# Mutating a nanobody against the CpcT homolog of Nostoc

The nanobody studied here covers a surface of loops and adjoining strands on the phycocyanobilin lyase CpcT homolog from Nostoc sp., where aromatic and aliphatic side chains lie among polar and charged ones. Every structure and binding outcome below is a computed prediction rather than a measurement.

Target sequence: MSFSPQLVNLGNYLAGEFDNREQALGEPIWFVHLRLWQRPVDLFSDDSITLFAEQANIVNLDRPYRQRILRLMPAPDSETGLYVQYYMPKNPSALIGAGRHPDLLKTLTPQQLELLPGCVLSVSQQTVAPNSYQFTASPLPNTCCTFSYLENTVQVSLGFAVTETELHTYDKGIDQETGKATWGAIVGPYRYTKREQY

Starting binder: EVQLLESGGGEVQPGGSLRLSCAASGFIFSIAIMSWYRQAPGKQREWVSTIFIGGSTLYAESVKGRFTISRDNAKNTLYLQMSSLRAEDTAVYYCAKPLNANDPFDEEYASWGQGTLVTVKP

Predicted complex (target, then binder):
């Protein structure tokens, strides 16, 4: 199977261990010091590169949260366009710590995932230097990303910009009536630096 | 240092009402996500309600339509208006400031008050 250069590059850029240390030290009122793991997982490998993601507060690396699956795939209407489709594990607690211990991902199957149909990003690519790119992902037009959380339906806005060494994430909760941010990246993106390539 | 002080608890008959208050200091209240939790004797602490920056709210299913969370940023005070109280609402009620704004429901490192007891008589 041959994936496009754009898909392979996006997968490589997103795969890693990330940290926002400089941001958290400089802006502690607004940004929590987080570790983020994005670990390749062998799912949908016929047409996709798939990542498992979770994060933790630096003061408690043993209790990561927000387990999620990012499926990177070709956009259907473009030779070079990419989509990111989000899934949730049906049992996230079984995968706690899988970012640091990827053996936990070896038995994960598509049947153990819930597709989040409105949680899809359109990805564009910009060349920023020879063989160096920036990918920008934002919600697909006319979609609304929601999921069940603690007996409530919550709306979120997802997005990122990624280079070989930096990852900015724009994930935030959205008030469905006003459209205003409620939690997460309220005043700007989380700014991660890649600590380790996976 | 974060300080949270709950008040307004007491005894009430079924169907009655109470208003809880939480006086907050040691942080910028107006930009904090704030929550109420409760713990009945012998049970796990459970989430009740959250109010976000900008005023949007979420409620546990067991209290929807009966409880209203609110805040007064000028007074650094969080409120819980409770109505149609039932015996199962008997608990110590805590206000909480979550540590992690990305997951305001993670209680592991939240700052907590000392609690105020609500007793709904049988």
């Amino acid at each position: 199977m041959s994936f496009s250069p754009q898909l392979v590059n996006l997968g490589n850029y997103l795969a890693g261990e990330f940290d926002n240390r400089e941001q958290a030290l400089g802006e502690p009122i607004w940004f929590v010091h987080l570790r983020l793991w994005q670990r390749p997982v062998d799912l949908f490998s016929d047409d996709s590169i798939t990542l498992f993601a979770e994060q933790a507060n630096i003061v408690n690396l043993d209790r990561p949260y927000r387990q999620r699956i990012l499926r990177l795939m070709p956009a259907p209407d473009s030779e070079t366009g990419l989509y990111v489709q989000y899934y949730m594990p049906k049992n996230p607690s079984a995968l706690i710590g899988a970012g640091r211990h990827p053996d936990l991902l070896k038995t994960l199957t598509p049947q153990q995932l819930e597709l989040l149909p409105g949680c899809v990003l359109s990805v564009s690519q910009q060349t920023v230097a020879p063989n160096s790119y920036q990918f920008t992902a934002s919600p697909l037009p006319n979609t609304c990303c929601t999921f069940s959380y603690l007996e409530n339906t919550v709306q979120v806005s997802l997005g990122f910009a990624v280079t070989e060494t930096e990852l900015h994430t724009y994930d935030k909760g959205i008030d469905q009536e006003t459209g205003k941010a409620t939690w997460g990246a309220i005043v700007g993106p989380y700014r991660y630096t890649k600590r380790e390539q996976y | 240092e974060v300080q949270l002080l709950e008040s307004g608890g007491g005894e009430v008959q079924p169907g009655g009402s109470l208003r809880l208050s939480c006086a907050a200091s040691g942080f910028i209240f107006s930009i904090a996500i704030m929550s109420w939790y409760r713990q009945a004797p012998g049970k796990q602490r459970e989430w009740v309600s959250t109010i976000f920056i900008g005023g949007s709210t979420l409620y546990a299913e067991s209290v929807k339509g009966r409880f209203t969370i609110s805040r007064d940023n000028a007074k650094n005070t969080l409120y819980l208006q409770m109505s149609s109280l039932r015996a199962e609402d008997t608990a110590v009620y805590y206000c909480a400031k979550p540590l992690n704004a990305n997951d305001p429901f993670d209680e592991e490192y939240a700052s907590w008050g000392q609690g105020t007891l609500v007793t709904v008589k049988p």

Numbering runs sequentially along each chain, not by an antibody scheme. All mutations are in the binder, and target residues are marked as such. Each mutant is built on and compared with the baseline, the best design so far.

1. N100H replaces a CDR3 asparagine that hydrogen-bonds to target Y65. No effect on affinity is expected, and the baseline stands. The histidine bonds to the backbone of target P28 and rests against target V32, so one set of contacts may simply compensate for the other.

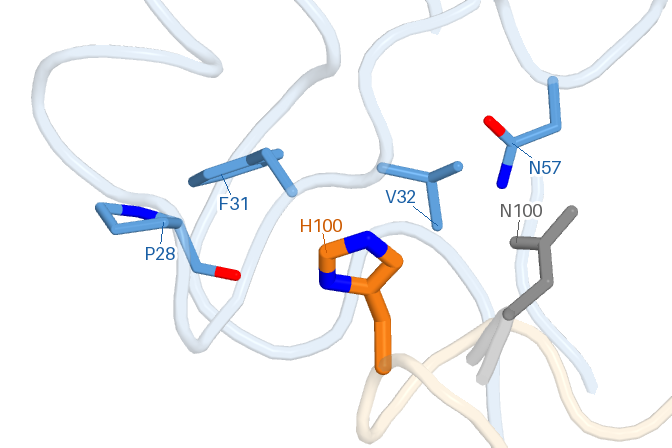
N100H near target P28, V32 and N57, with the old binder overlaid on the new pose (old side chain gray, new orange, target blue). Each close-up shows one of several predicted models, with close polar atoms joined by dashes; the discussion ignores those that don't recur across predictions.

2. F105R alters a CDR3 ring that lies against target Y149. In predicted binding, the advantage probably goes to the baseline, which is kept. The arginine touches target L150 instead, and its charge may be a poor match for this nonpolar patch.

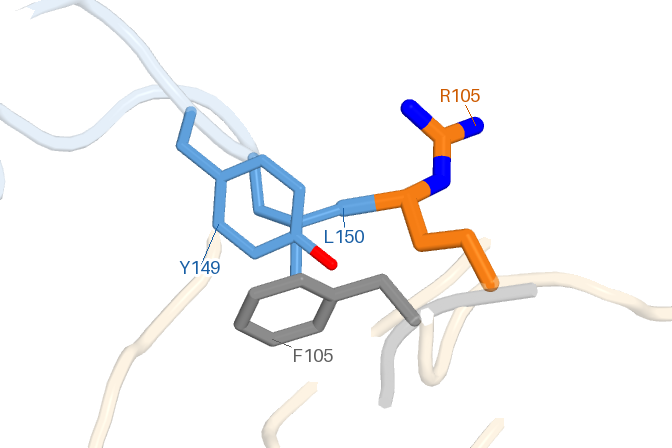
F105R beside target Y149 and L150.

3. The binder is changed by F52Q/N100E, where F52 in CDR2 contacts target T182 and W183, and N100 bonds to target Y65. What follows for predicted binding is severe impairment, and both mutations are dropped. The mutant cannot be placed reliably on the target, so no contacts explain the loss.

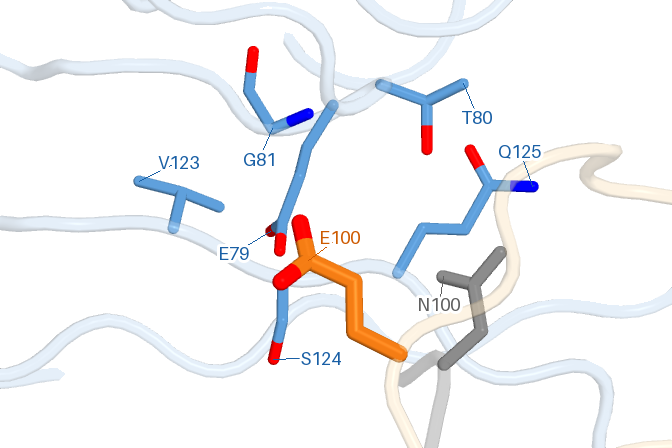
N100E with target E79, T80, V123 and Q125, the old binder overlaid on the new pose.

4. N102D/E108D alters two CDR3 residues: N102 sits loosely near target L34, Q55 and Y65, and E108 forms a salt bridge with target R63. This mutant is a stronger predicted hit and becomes the baseline. D102 packs against target L34 and Y65 and hydrogen-bonds to target Q55 and Y65, while D108 keeps the salt bridge. A carboxylate accepts hydrogen bonds well, making D102 the likelier contributor, although neither mutation is tested alone.

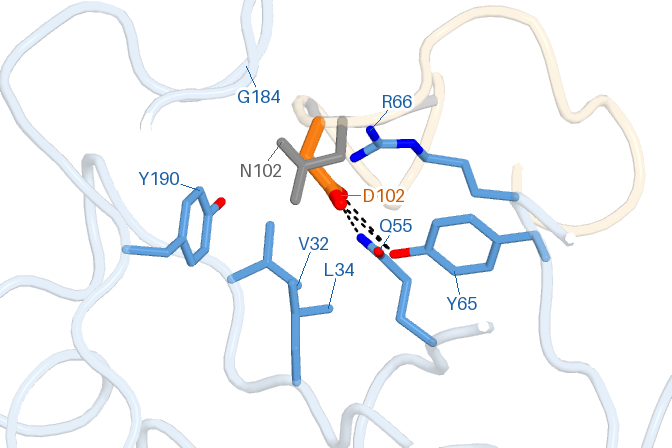
N102D among target L34, Q55, Y65 and Y190.

5. F105I replaces the ring that now touches target Y149 and W183. The expected effect on affinity is detrimental, so F105 stays. Isoleucine preserves a backbone hydrogen bond to target Y149 and contacts target Y149 and L150, but misses target W183. A short, branched side chain may not span this patch as a ring does.

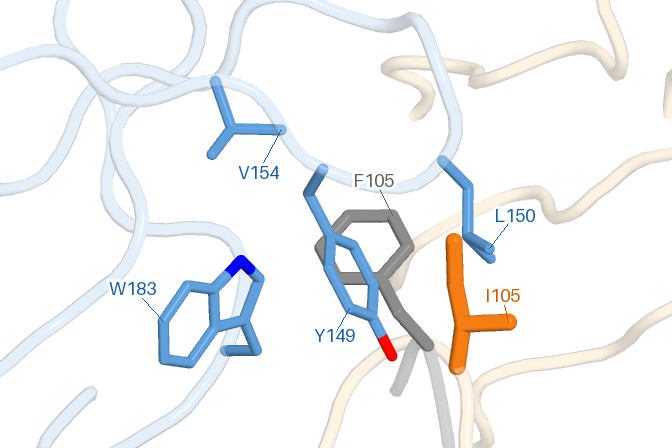
F105I with target Y149, L150 and W183.

6. L99W/P104F enlarges two CDR3 residues: L99 only grazes target N57, and P104 rests on target W183. Modelled binding favors the baseline, which is retained. W99 reaches target V59 and F104 touches target Y149, L150 and W183, but N100 leaves target Y65. The added bulk, or the loss of proline's rigidity, may unsettle the loop.

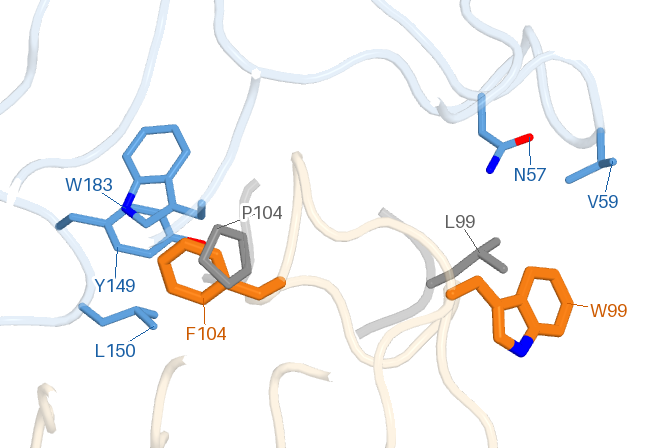
L99W/P104F with target V59, Y149, L150 and W183.

7. I33S/I53S/F105V shrinks three side chains. I33 in CDR1 contacts target W183, I53 in CDR2 skims target T182 and I186, and F105 lies against target Y149 and W183. No net effect on binding is predicted, and the baseline is unchanged. S33 makes no lasting contact and V105 touches target L150, while binder S53, G54 and S56 all hydrogen-bond to target T182. These CDR2 bonds may offset the lost packing.

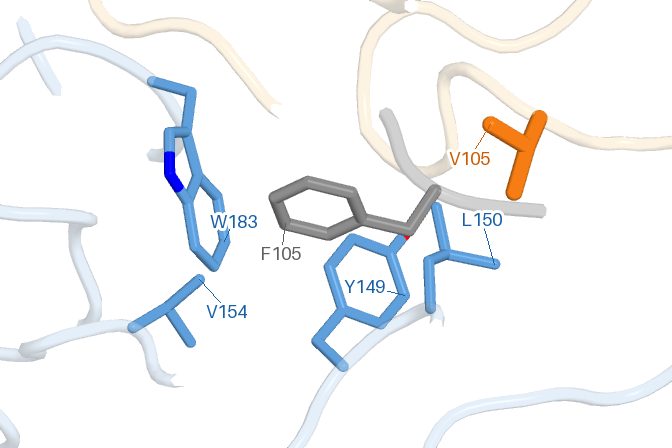
F105V near target Y149, L150 and W183.

8. I33V trims a methyl group from a side chain touching target W183. The mutant is predicted to be a comparable hit and is not adopted. Valine hardly reaches the tryptophan, which suggests that close packing from position 33 is dispensable.

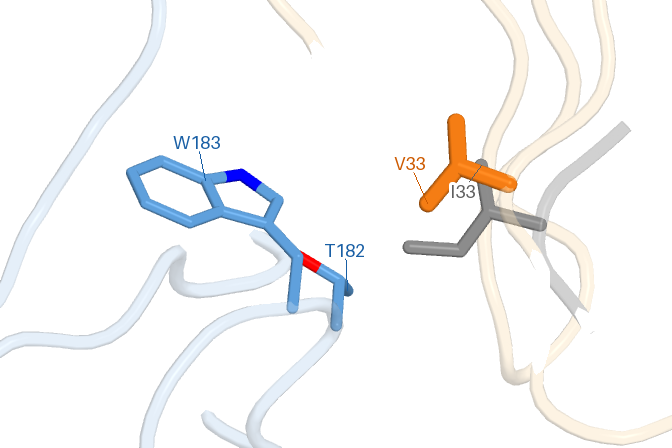
I33V beside target T182 and W183.

9. N100H/F105M changes the asparagine lying against target Y65 and the ring on target Y149 and W183. The computed effect on affinity is detrimental, and the pair is discarded. H100 touches target V32, N57 and Y65, while M105 contacts target Y149 and L150 but not W183. Since N100H was neutral earlier and methionine packs much as isoleucine did, losing the ring is the likelier cause.

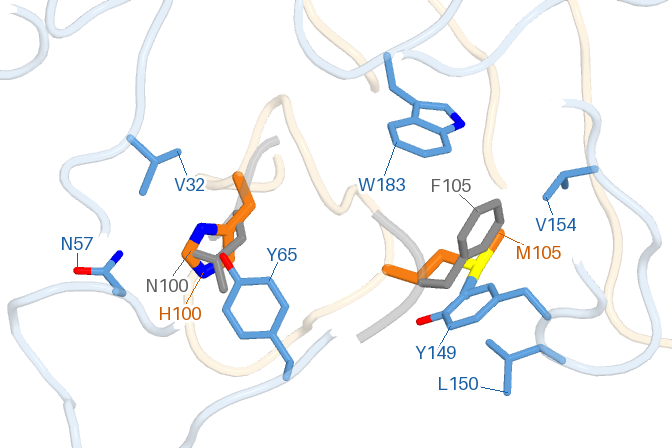
N100H/F105M with target V32, N57, Y65, Y149 and L150.

10. Y59I/N100Y/P104F alters Y59 in CDR2, which brushes target N152, along with N100 on target Y65 and P104 on target W183. The baseline holds the advantage in predicted binding and remains. The I59 backbone bonds to target N152, Y100 meets target V32, and F104 meets target Y149. D102 loses its bond to target Q55, perhaps because the larger rings displace the loop.

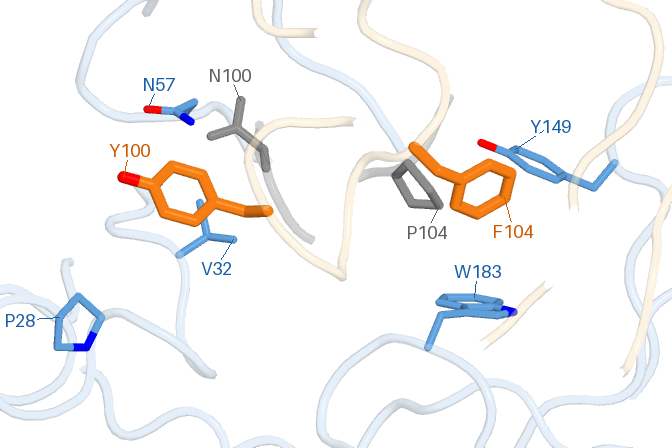
N100Y/P104F near target V32, Y149 and W183, with the old binder overlaid on the new pose.

11. The binder is changed by I31R/I53R/D102H. I31 in CDR1 touches target W30, I53 skims target T182 and I186, and D102 bonds to target Q55 and Y65. Impaired binding is predicted, and none of the three is kept. R31 contacts target I29 and W30, R53 contacts target I186, and H102 bonds to target Y190 and the backbone of target G184. Giving up the aspartate's bonds is a plausible cost, though the arginines may also contribute.

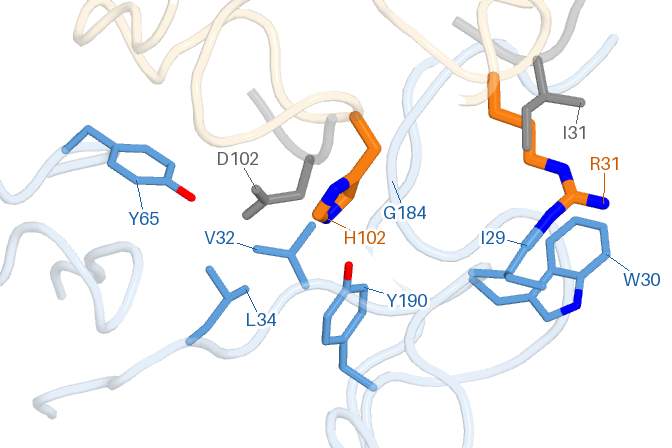
I31R/D102H with target I29, W30, Y65, G184 and Y190.

12. I53L/N100H/D103F changes the loosely engaged I53 and two CDR3 residues that both rest on target Y65. The mutant is a far stronger predicted hit and becomes the baseline. L53 settles against target I186, H100 stays on target Y65, and F103 contacts target Y65, R66, F147 and W183. A phenyl ring plausibly suits these largely aromatic surroundings better than a carboxylate, but its share of the gain is not isolated.

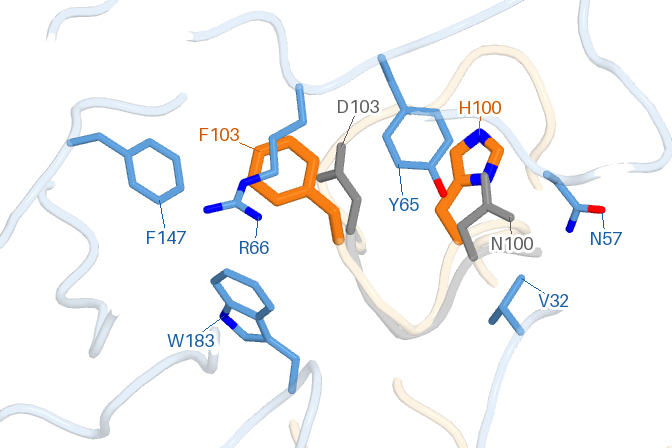
N100H/D103F among target Y65, R66, F147 and W183.

13. H100N/D108E restores two starting residues, where H100 touches target Y65 and D108 pairs with target R63. No effect on affinity is expected, so H100 and D108 stay. N100 packs against and bonds to target Y65, and E108 maintains the salt bridge. Each position appears to accept either residue.

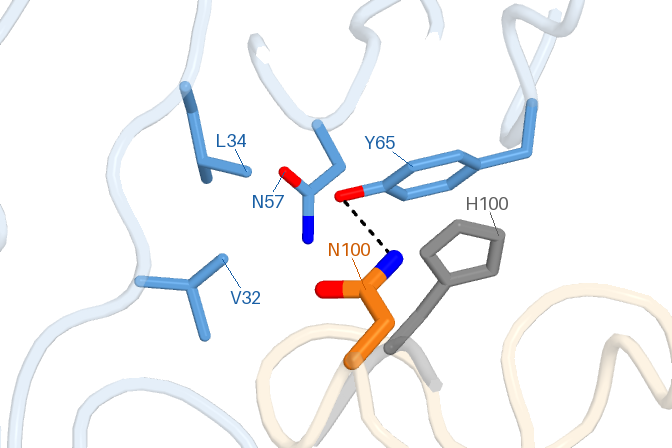
H100N near target V32, N57 and Y65.

14. D102N/F103E/D108E alters the aspartate bonded to target Q55 and Y65, the ring among target Y65, R66, F147 and W183, and the partner of target R63. Predicted binding favors the baseline by a wide margin, and it is kept. The binder shifts on the target: N102 bonds to target Y65 and R66 but not Q55, E103 forms a salt bridge with target R66, and E108 leaves target R63. Because E108 was tolerated before, the mutations at 102 and 103 are the likelier causes.

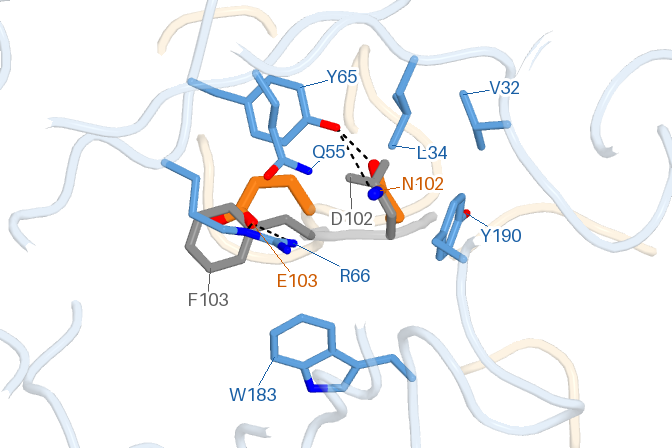
D102N/F103E with target Q55, Y65, R66 and W183.

15. A101L enlarges a CDR3 alanine that scarcely reaches target V32, W183 and G184. What follows for modelled binding is impairment, and the baseline stands. Leucine gains packing with target W30 and a backbone bond to target G184. However, L53, H100 and D102 lose contact with target I186, Y65 and V32, respectively, so accommodating it here may cost more than it returns.

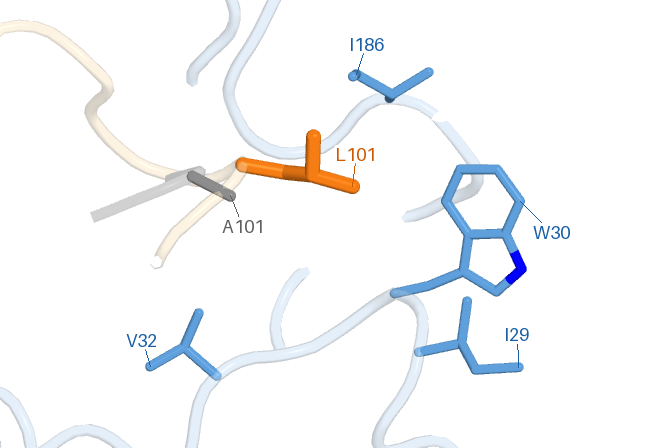
A101L near target I29, W30, V32 and I186.

16. F52L/A101L/A110N combines that same mutation with changes to F52, which lies on target T182 and W183, and A110 in CDR3, which has no stable target contact. The mutant is a stronger predicted hit and becomes the baseline. L52 keeps both partners, L53 gains a backbone bond to target T182, and L101 touches target W30 and I186 while bonding to target G184. F103 trades target F147 and W183 for target Y149. The smaller residue at 52 may let the loops settle around L101, although an indirect effect of N110, still without a stable contact, is also possible.

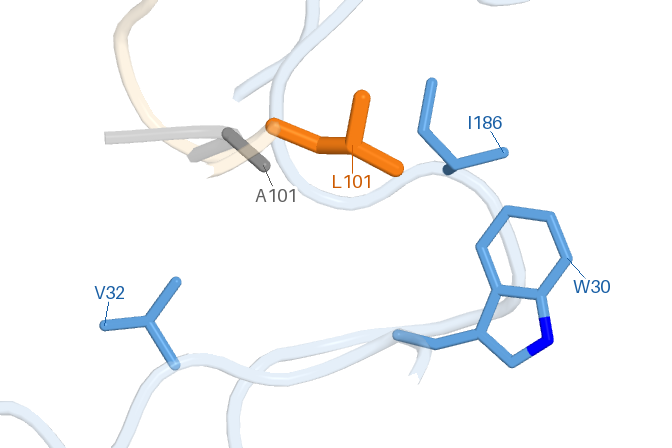
A101L with target W30, V32 and I186.

17. L58V shortens a CDR2 side chain lying across target N152 and V154. The predicted effect on affinity is detrimental, so L58 is retained. Valine touches only target N152, suggesting that leucine's extra reach is useful.

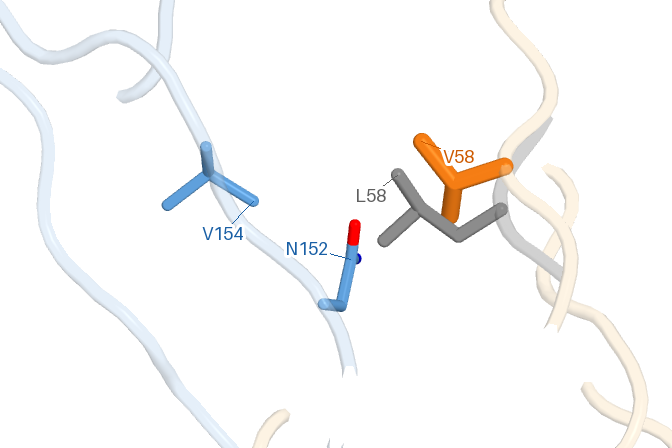
L58V beside target N152 and V154.

18. P98A replaces a proline near the start of CDR3 that makes no lasting target contact. The advantage in computed binding goes to the mutant, which becomes the baseline. Alanine makes no lasting contact either, so the interface does not explain the gain. Releasing proline's backbone constraint may help the loop.

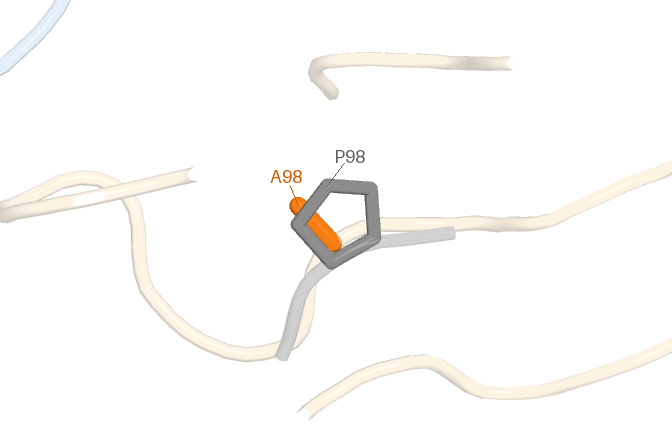
P98A, with no target residue near enough to draw.

19. I33Q/L101H/Y109K changes I33 on target W183, L101 on target W30, and Y109 in CDR3, which touches target Y65 and bonds to the backbone of target R63. Severe impairment of binding is predicted, and all three are dropped. Q33 only grazes target W183, H101 keeps the leucine's contacts and adds target I186, and K109 touches target N60 instead of the tyrosine's partners. L53 also loses its hold on target T182. Making three packing residues more polar may loosen the interface, but no single mutation can be blamed.

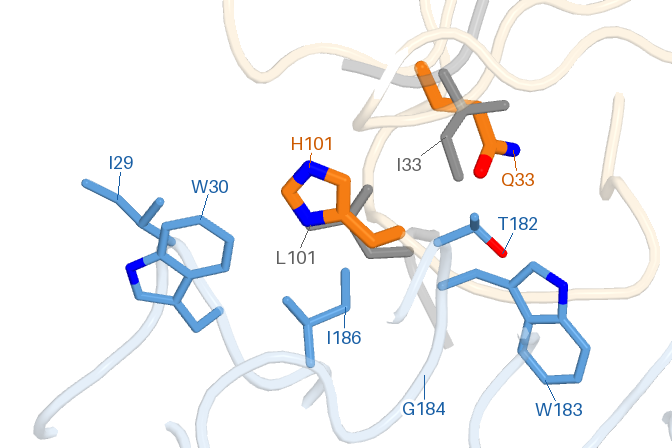
I33Q/L101H with target W30, T182, W183, G184 and I186.

The best design overall is mutant 18, which carries F52L/I53L/P98A/N100H/A101L/N102D/D103F/E108D/A110N. It has a confidently modelled interface and is predicted to bind far better than the starting nanobody.

Final binder: EVQLLESGGGEVQPGGSLRLSCAASGFIFSIAIMSWYRQAPGKQREWVSTILLGGSTLYAESVKGRFTISRDNAKNTLYLQMSSLRAEDTAVYYCAKALHLDFPFDEDYNSWGQGTLVTVKP

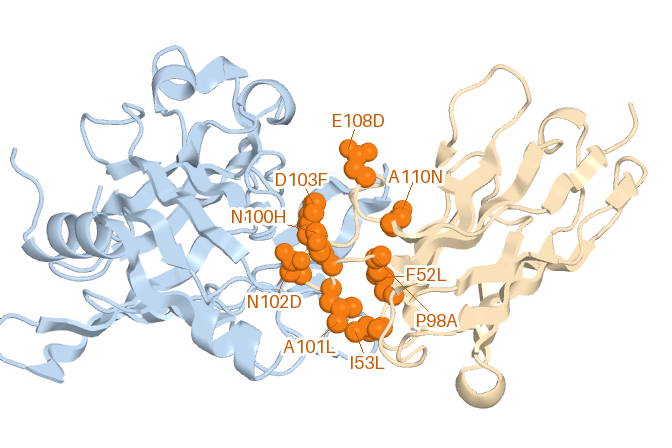
The final complex, with the target pale blue, the binder pale orange and the side chains that differ from the start as orange spheres.

The predictions favor a binder whose CDR3 combines a polar anchor with aromatic packing. An aspartate at 102 bonds to target Q55 and Y65, and a phenylalanine at 103 lies against target Y65, R66 and Y149. Proline at 104 and phenylalanine at 105 cover the patch formed by target W183, Y149 and L150. Either acidic residue at 108 can pair with target R63, and either histidine or asparagine serves at 100, which joins Y109 against target Y65.

Around this core, the favored side chains are aliphatic: leucines at 52 and 53 against target T182, W183 and I186, and a leucine at 58 long enough to reach target V154. Leucine at 101 joins I31 on target W30, but is favored only in the company of F52L/A110N. Alanine is preferred to proline at 98, despite having no stable target contact.

The predictions generally disfavor replacing the ring at 105, and they disfavor shortening L58. They also count against combinations that remove D102, put phenylalanine at 104, or make the packing residues at 52, 101, 103 or 109 more polar. A new contact is no guarantee of better predicted binding, and has to be weighed against what the neighboring residues give up.